# Nanobody variants against ribosomal protein uL24

The target was large ribosomal subunit protein uL24 from Myxococcota.

Target sequence: MAQRIKVGDEVIVISGVDKGKRGKVTRVLLDKNRVVVEGVNQVKRHLKATQAGPGGILEVEAPLSASNVMPVDPETGKPTRIKFQTKDGKKERIAKSGAALPTPQE

Starting nanobody, numbered sequentially along the chain: ELQLVESGGGLVQAGGSLTVSCAASGFIISKYTTHWSRQAPGKERELVATISSSGSTNYADTVKGRFTISRDNAKNTLYLQMNSLKPEDTAMYYCARIEATDGITFYWGQGTQVTVSG

Predicted structure:
């Protein structure tokens, strides 16, 4: 199955406590169907100091389900479903508007 | 291969300033939460300052207002500017990358020693 969400994509969160937030995808965890999105799903952890790790407050962007995000249509700026088309031997992701989603360099 | 290399530590007088640097290779620093921690002799390692991929920062209460975490994405380098240094700030300073895929995992550098006299 072709990869729907790629690193560098602009996405919008469509469910959960972060619904409506936008950001770029920084990582894709294909084996778990999860993504990390800039500024989304930030959690604070209060760590007690141990021999394995430091004490203090840690804020991280935790992975969220890829099912909870949609790519942004580059023409309309709205969340979009995509279709796959093959052009010159390479798959393209096509938004509802007909615009191709950029293929980010990793 | 992931590498984090701290530098810029040294001996400084109380009230002085120092900047430590952490050069990252094998990953793009702005894509991850990164941080500075420190470990003083006889004490456990503690978080000092964090910066998220979005640029959000957090500081330990003991350094707030005196220390500034920043990064230069073009040089792939993390910085800690330390002002108004106190003898209590004497420690080995480590930079780290956070991996939050399955819990919290830290990838550490070797550390740089900061010694504050007076």
């Amino acid at each position: 199955m072709a990869q729907r969400i790629k690193v560098g994509d602009e996405v919008i969160v469509i469910s959960g406590v972060d619904k409506g937030k936008r950001g770029k995808v920084t990582r894709v965890l294909l084996d778990k169907n999860r993504v990390v999105v800039e500024g989304v799903n930030q959690v604070k952890r209060h760590l007690k100091a141990t021999q394995a790790g430091p004490g203090g407050i840690l804020e991280v962007e935790a992975p969220l389900s890829a099912s909870n995000v949609m790519p942004v249509d580059p023409e309309t700026g709205k969340p979009t479903r995509i279709k796959f088309q093959t052009k010159d031997g390479k798959k393209e992701r096509i938004a509802k508007s007909g615009a191709a989603l950029p293929t980010p360099q990793e | 291969e992931l590498q984090l290399v701290e530098s810029g530590g040294g001996l400084v007088q109380a009230g002085g300033s120092l900047t430590v640097s952490c050069a990252a290779s094998g990953f793009i620093i702005s894509k991850y939460t990164t941080h500075w921690s420190r470990q003083a002799p006889g004490k456990e390692r503690e978080l000092v300052a964090t910066i998220s991929s979005s640029g959000s920062t957090n500081y330990a209460d003991t350094v707030k207002g005196r220390f500034t975490i920043s990064r230069d994405n073009a040089k792939n380098t993390l910085y800690l500017q330390m002002n108004s240094l106190k003898p209590e700030d004497t420690a080995m300073y480590y930079c780290a990358r956070i991996e939050a895929t399955d819990g919290i995992t830290f990838y550490w550098g070797q550390g740089t020693q900061v010694t504050v006299s007076g």

All structures and binding outcomes described here were predicted rather than measured.

## S54L and A100G

The starting nanobody served as the first reference. Its Ser54 in CDR2 grazed target Gly39, Gln42 and Glu61, and its Ala100 in CDR3 rested on target Val60. With S54L and A100G, predicted binding was reduced. The variant could not be placed reliably, so no contacts explained the loss.

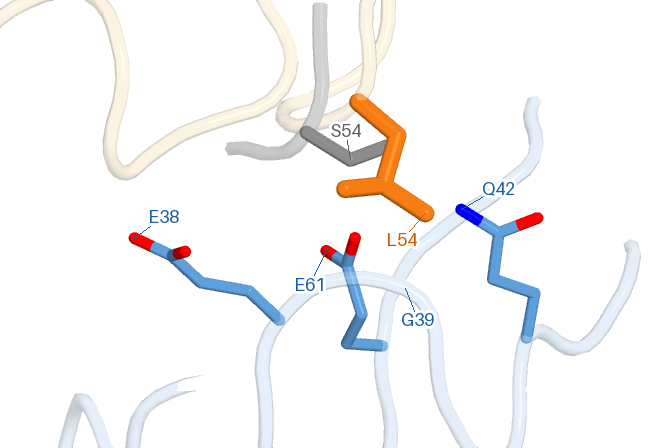
S54L, with the old side chain in gray, the new one in orange, and target Glu38, Gly39, Gln42 and Glu61 in blue. Here and below, any dashes link polar atoms that lie close in one sampled model; only those that persist from model to model count as bonds in the text.

## K31N and S53R

K31N changed a CDR1 lysine lying loosely against target Val7 and Thr26, while S53R replaced a CDR2 serine hydrogen-bonded to target Glu61. The pair reduced predicted binding and left the binding mode uncertain. Arginine may have been too long for this site despite its complementary charge.

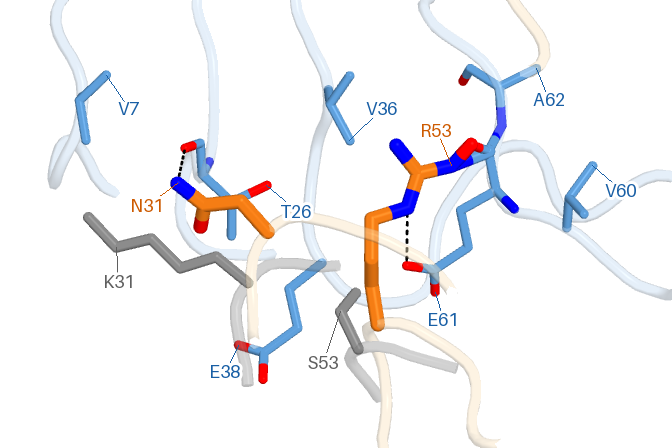
S53R and K31N with target Val7, Thr26, Glu38 and Glu61.

## T50Y and S52I

T50Y and S52I enlarged two lightly engaged CDR2 residues, Thr50 near target Ile57 and Leu58, and Ser52 near target Gln42 and Glu61. Predicted binding was essentially unchanged. Tyr50 packed against target Leu58 and Glu59, and Ile52 against target Gln42 and Glu59. However, framework Glu44 and Arg45 lost their contacts with target Ala49, Pro54 and Gly55, possibly cancelling the gain.

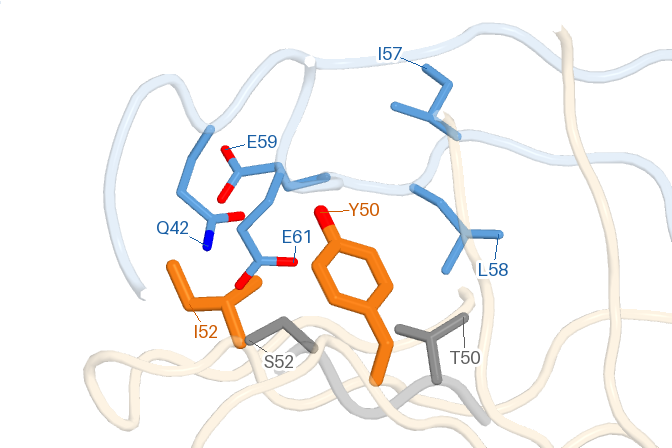
T50Y and S52I with target Gln42, Leu58 and Glu59.

## S53R and F106N

S53R again replaced the serine bonded to target Glu61, and F106N removed a CDR3 ring seated on target Leu47, Pro54 and Leu58. Predicted binding was reduced, and no dependable complex emerged. Asparagine probably suited that hydrophobic patch poorly, although Arg53 could also have been responsible.

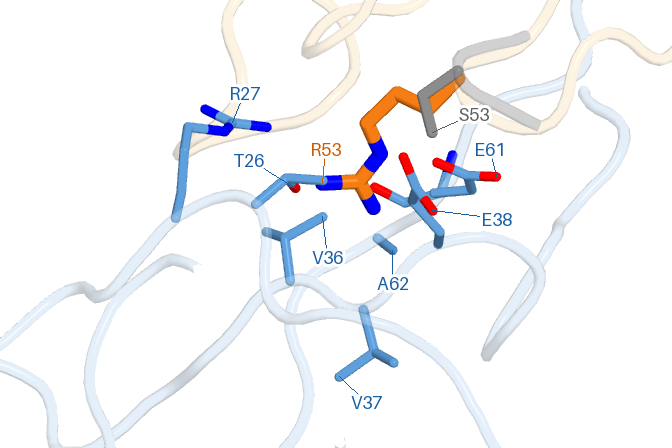
S53R laid onto the reference pose, with target Thr26, Glu38 and Glu61.

## S56R and I98V

In the reference, CDR2 Ser56 hydrogen-bonded to target Glu59 and CDR3 Ile98 contacted target Leu58. S56R with I98V improved predicted binding, and this variant became the reference. Arg56 formed a salt bridge with target Glu59 and lay against target Gln42. Val98 kept the leucine contact, while binder Ile104 gained one with target Arg45. The new charge pair was a plausible cause, but neither edit was tested alone.

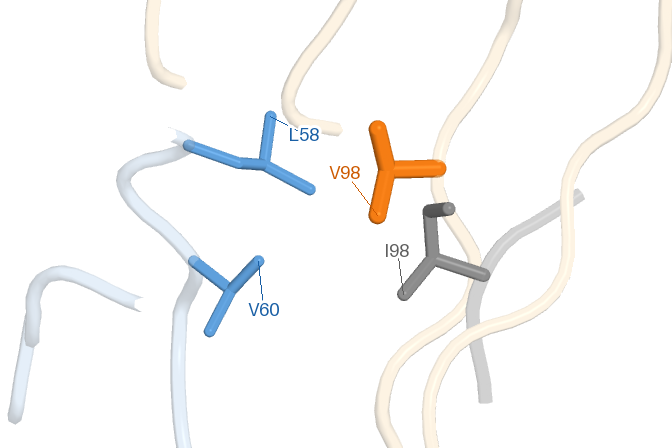
I98V with target Leu58 and Val60.

## T33V and S52Y

T33V removed the hydroxyl from a CDR1 threonine skirting target Leu58 through Glu61, and S52Y enlarged a serine just reaching target Gln42. The result was reduced predicted binding. Tyr52 contacted target Glu59 and hydrogen-bonded to its backbone, but Val33 had no lasting partner. Binder Asn58 lost its bond to target Glu59, and binder Ile104 left target Leu58, suggesting that the bulky ring had shifted the fit.

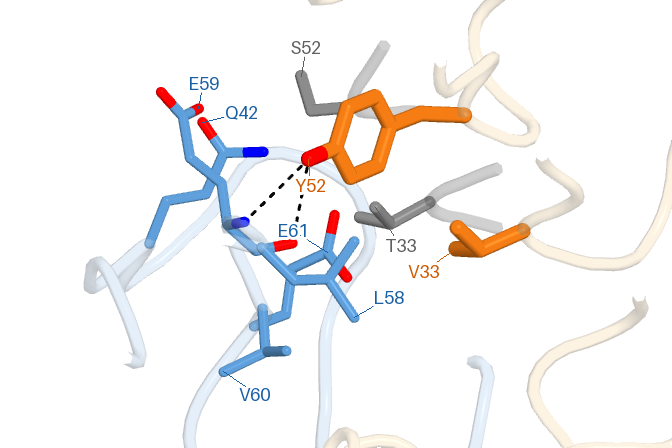
S52Y and T33V with target Gln42 and Leu58 through Glu61.

## R56K and E99Q

R56K and E99Q altered salt-bridging residues: Arg56 paired with target Glu59 while touching target Gln42, and CDR3 Glu99 paired with target Arg27. Predicted binding was reduced. Lys56 kept its bridge but not the glutamine contact, and Gln99 made no persistent contact. Either loss could have contributed.

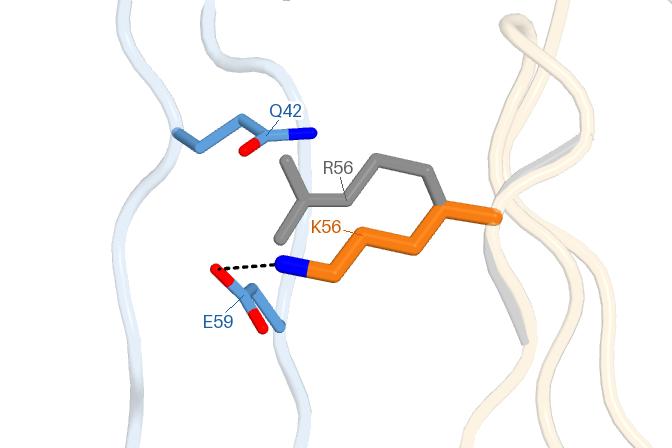
R56K with target Gln42 and Glu59, the old binder laid onto the new pose.

## K31E and D102I

K31E reversed a charge at the edge of target Thr26, and D102I replaced a CDR3 aspartate bridged to target Lys32. These edits left predicted binding about the same. Glu31 settled against target Thr26, whereas Ile102 found no stable partner. The salt bridge was apparently dispensable, or the new packing compensated for it.

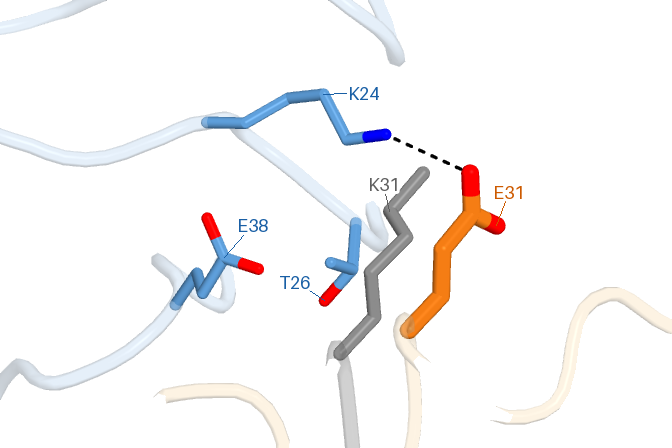
K31E with target Lys24, Thr26 and Glu38.

## S52D and S53T

Binder Ser52 brushed target Gln42, and Ser53 hydrogen-bonded to target Glu61. After S52D and S53T, predicted binding was effectively unchanged. Thr53 preserved hydrogen bonding to that glutamate and packed against it and target Thr26. Asp52 bonded to target Gln42 but brought a negative charge close to target Glu61, which may have offset the added contacts.

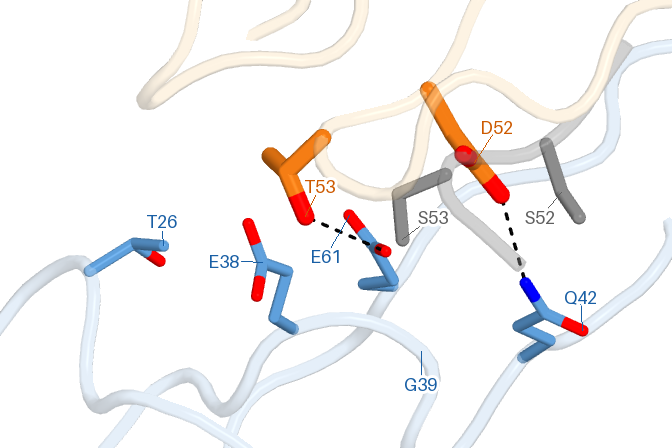
S53T and S52D with target Thr26, Gln42 and Glu61.

## H35G and S54A

H35G removed a CDR1 side chain in marginal contact with target Pro54, and S54A removed a hydroxyl from a serine bonded to target Gln42. Predicted binding held roughly steady. Gly35 made no consistent contact, while Ala54 bonded through its backbone to target Glu61. Neither original side chain appeared essential.

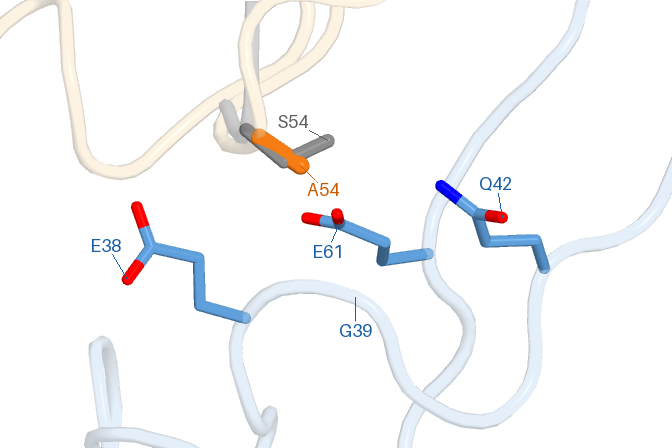
S54A with target Gln42 and Glu61, the old binder laid onto the new pose.

## N58K and I104Q

CDR2 Asn58 hydrogen-bonded to target Glu59, and CDR3 Ile104 lay against target Arg45 and Leu58. N58K with I104Q greatly reduced predicted binding. No reliable arrangement was obtained. A polar amide beside the target leucine may have been costly, but its effect could not be separated from that of Lys58.

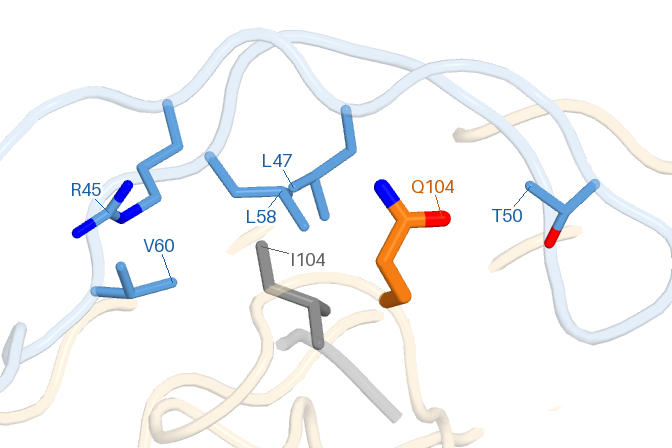
I104Q with target Arg45, Leu47, Leu58 and Val60.

## T33R and T50F

T33R introduced a long, charged side chain where threonine skimmed target Leu58 through Glu61, and T50F enlarged a residue resting on target Leu58. Predicted binding was sharply reduced, with no trustworthy model of the complex. Because an aromatic residue had been tolerated at binder position 50 earlier, crowding by Arg33 seemed the likelier cause.

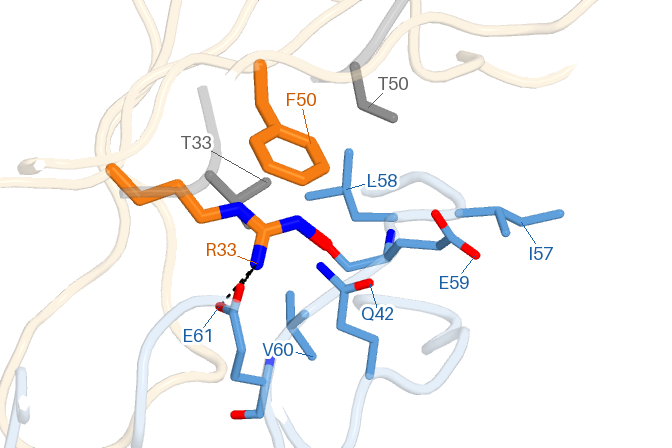
T33R and T50F with target Gln42 and Ile57 through Glu61.

## T33R and I104L

T33R, beside the same target strand, was next combined with I104L, which reshaped the side chain touching target Arg45 and Leu58. Again predicted binding was greatly reduced and the placement uncertain. The mild nature of I104L strengthened the inference that arginine did not fit at binder position 33.

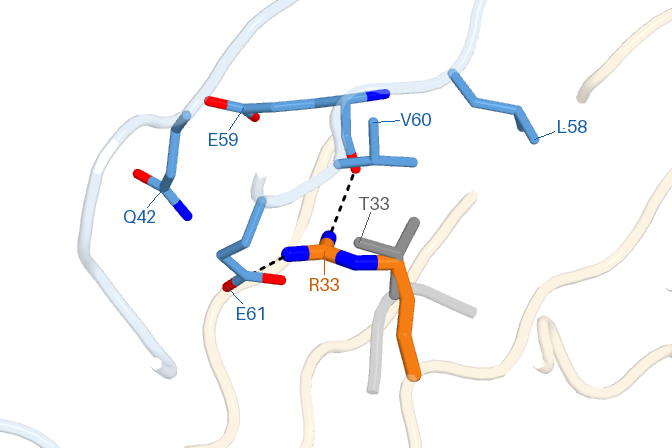
T33R with target Gln42 and Leu58 through Glu61.

## V98I and T101Y

V98I restored isoleucine against target Leu58, and T101Y replaced a CDR3 threonine loosely adjoining target Arg27, Leu29 and Pro63. This variant showed reduced predicted binding. Ile98 kept the leucine contact and Tyr101 packed against the threonine's former neighbours, but framework Glu44 and Arg45 disengaged from target Ala49, Pro54 and Gly55. Extra bulk in CDR3 may have come at the expense of the framework's fit.

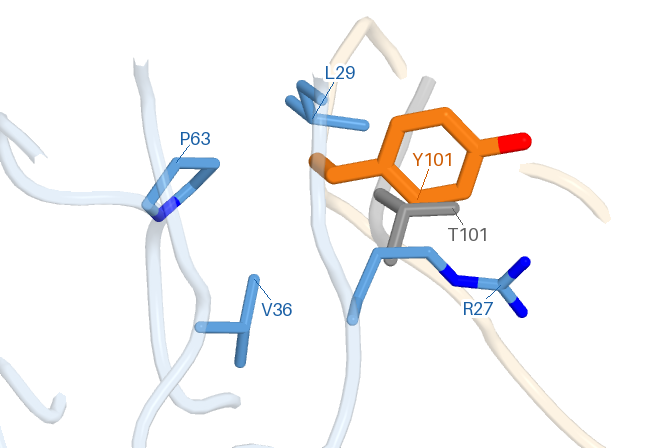
T101Y with target Arg27, Leu29 and Pro63.

## S52L and T101D

S52L and T101D changed weakly engaged residues, Ser52 near target Gln42 and Thr101 near target Arg27, Leu29 and Pro63. Predicted binding was improved, and both edits entered the reference. Leu52 packed across target Gln42, Glu59, Val60 and Glu61, while Asp101 formed salt bridges with target Lys32 and Arg34. Leucine probably filled space along the strand and aspartate complemented a basic patch, though their shares were unresolved.

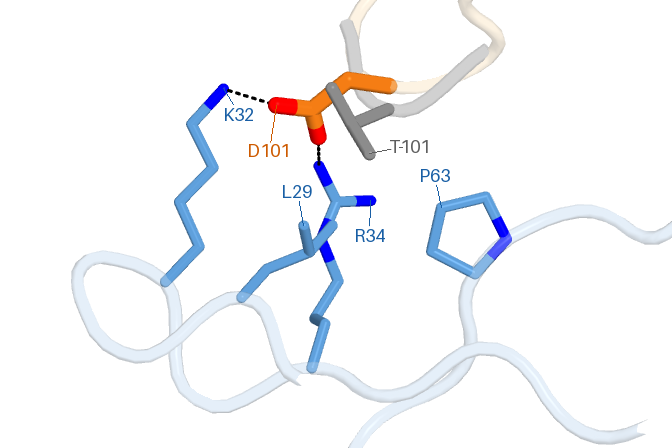
T101D with target Lys32 and Arg34, the old binder laid onto the new pose.

## R56H and D101Y

R56H replaced the arginine paired with target Glu59, and D101Y the aspartate paired with target Lys32 and Arg34. Together they reduced predicted binding. His56 hydrogen-bonded to target Glu59, and Tyr101 bonded to target Asp31 while contacting target Leu29 and Lys32. These interactions seemingly did not make up for the lost salt bridges.

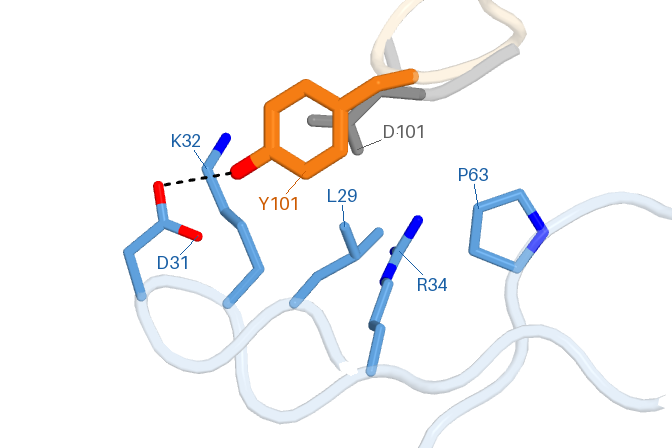
D101Y with target Leu29, Asp31, Lys32 and Arg34.

## E99M and A100Y

E99M removed the charge paired with target Arg27, and A100Y enlarged the alanine on target Val60. Predicted binding improved, making this variant the reference. Met99 only grazed target Arg27, but Tyr100 hydrogen-bonded to that residue through its backbone, bonded to target Arg45, and covered target Val60, Ala62 and Pro63. Binder Thr33 also gained a bond to target Glu61. These additions likely outweighed the loss of the Glu99 bridge and of that between binder Asp101 and target Lys32.

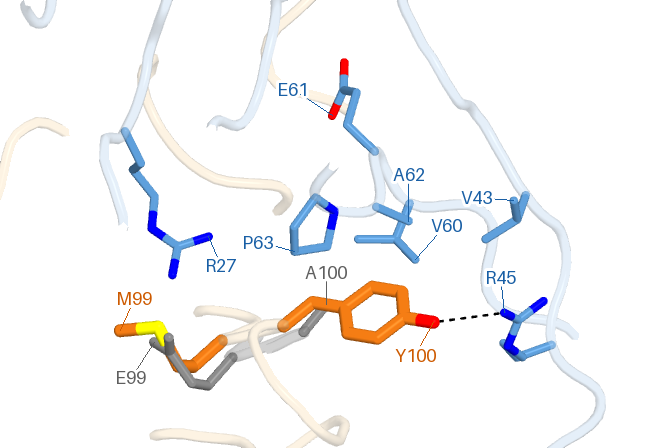
A100Y and E99M with target Arg27, Arg45, Val60, Ala62 and Pro63.

## K31R and Y100A

Binder Lys31 now contacted target Val7 and Thr26 and bonded to the backbone of target Glu106. K31R was paired with Y100A, which removed the ring spanning target Val60, Ala62 and Pro63. Predicted binding was reduced. Arg31 retained the packing and formed a salt bridge with target Glu106, but Ala100 merely brushed target Arg27. Binder Val98 and Asp102 also lost target Leu58 and Lys32, respectively. Removal of the tyrosine was the more probable cause.

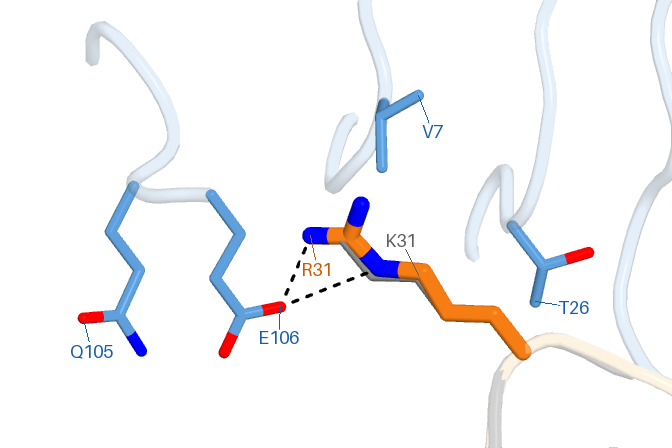
K31R with target Val7, Thr26 and Glu106.

## S53I and I104F

S53I replaced the serine bonded to target Glu61, and I104F enlarged the residue against target Arg45 and Leu58. There was no appreciable change in predicted binding. Ile53 kept the backbone bond and contacted target Thr26, Glu38 and Glu61, while Phe104 additionally reached target Leu47 and Val60. Loss of the serine hydroxyl and of some packing elsewhere may have balanced these gains, and the reference was retained.

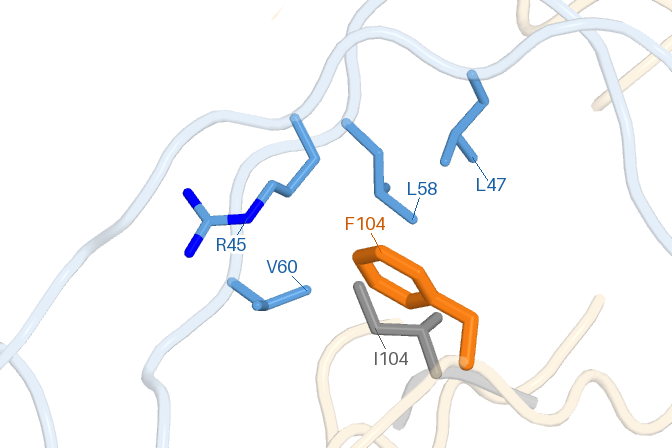
I104F with target Arg45, Leu47, Leu58 and Val60.

## S52L, S56R, I98V, E99M, A100Y and T101D combined

The best design carried these six edits, and its predicted binding was greatly improved over the start, with a confidently modelled interface.

Final sequence: ELQLVESGGGLVQAGGSLTVSCAASGFIISKYTTHWSRQAPGKERELVATILSSGRTNYADTVKGRFTISRDNAKNTLYLQMNSLKPEDTAMYYCARVMYDDGITFYWGQGTQVTVSG

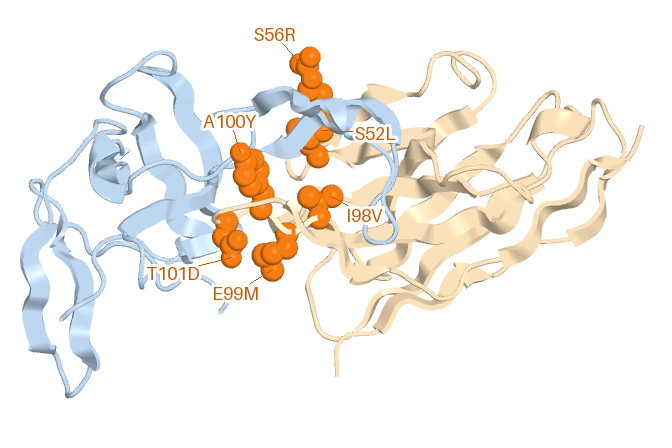
The final complex, with the target in pale blue, the binder in pale orange and the edited side chains as orange spheres.

The predictions favor a binder that covers the target from Pro54 to Pro63. Framework Arg45 and Leu47 bonded backbone to backbone with target Gly55, while binder Leu47, Val98, Ile104, Phe106 and Trp108 supplied hydrophobic packing around target Pro54 and Leu58. On that base, the favored residues are leucine at binder position 52 along the target strand, arginine at 56 opposite target Glu59, tyrosine at 100 over target Val60, and aspartate at 101 near the basic patch, although its salt bridges did not persist in the final model. Because edits came in pairs, each preference remains an inference.

The predictions disfavor arginine at binder positions 33 and 53, tyrosine at 52 and 101, and polar residues at 104 and 106. They also give little support to extra bulk that gains local contacts while loosening the framework's hold on the target.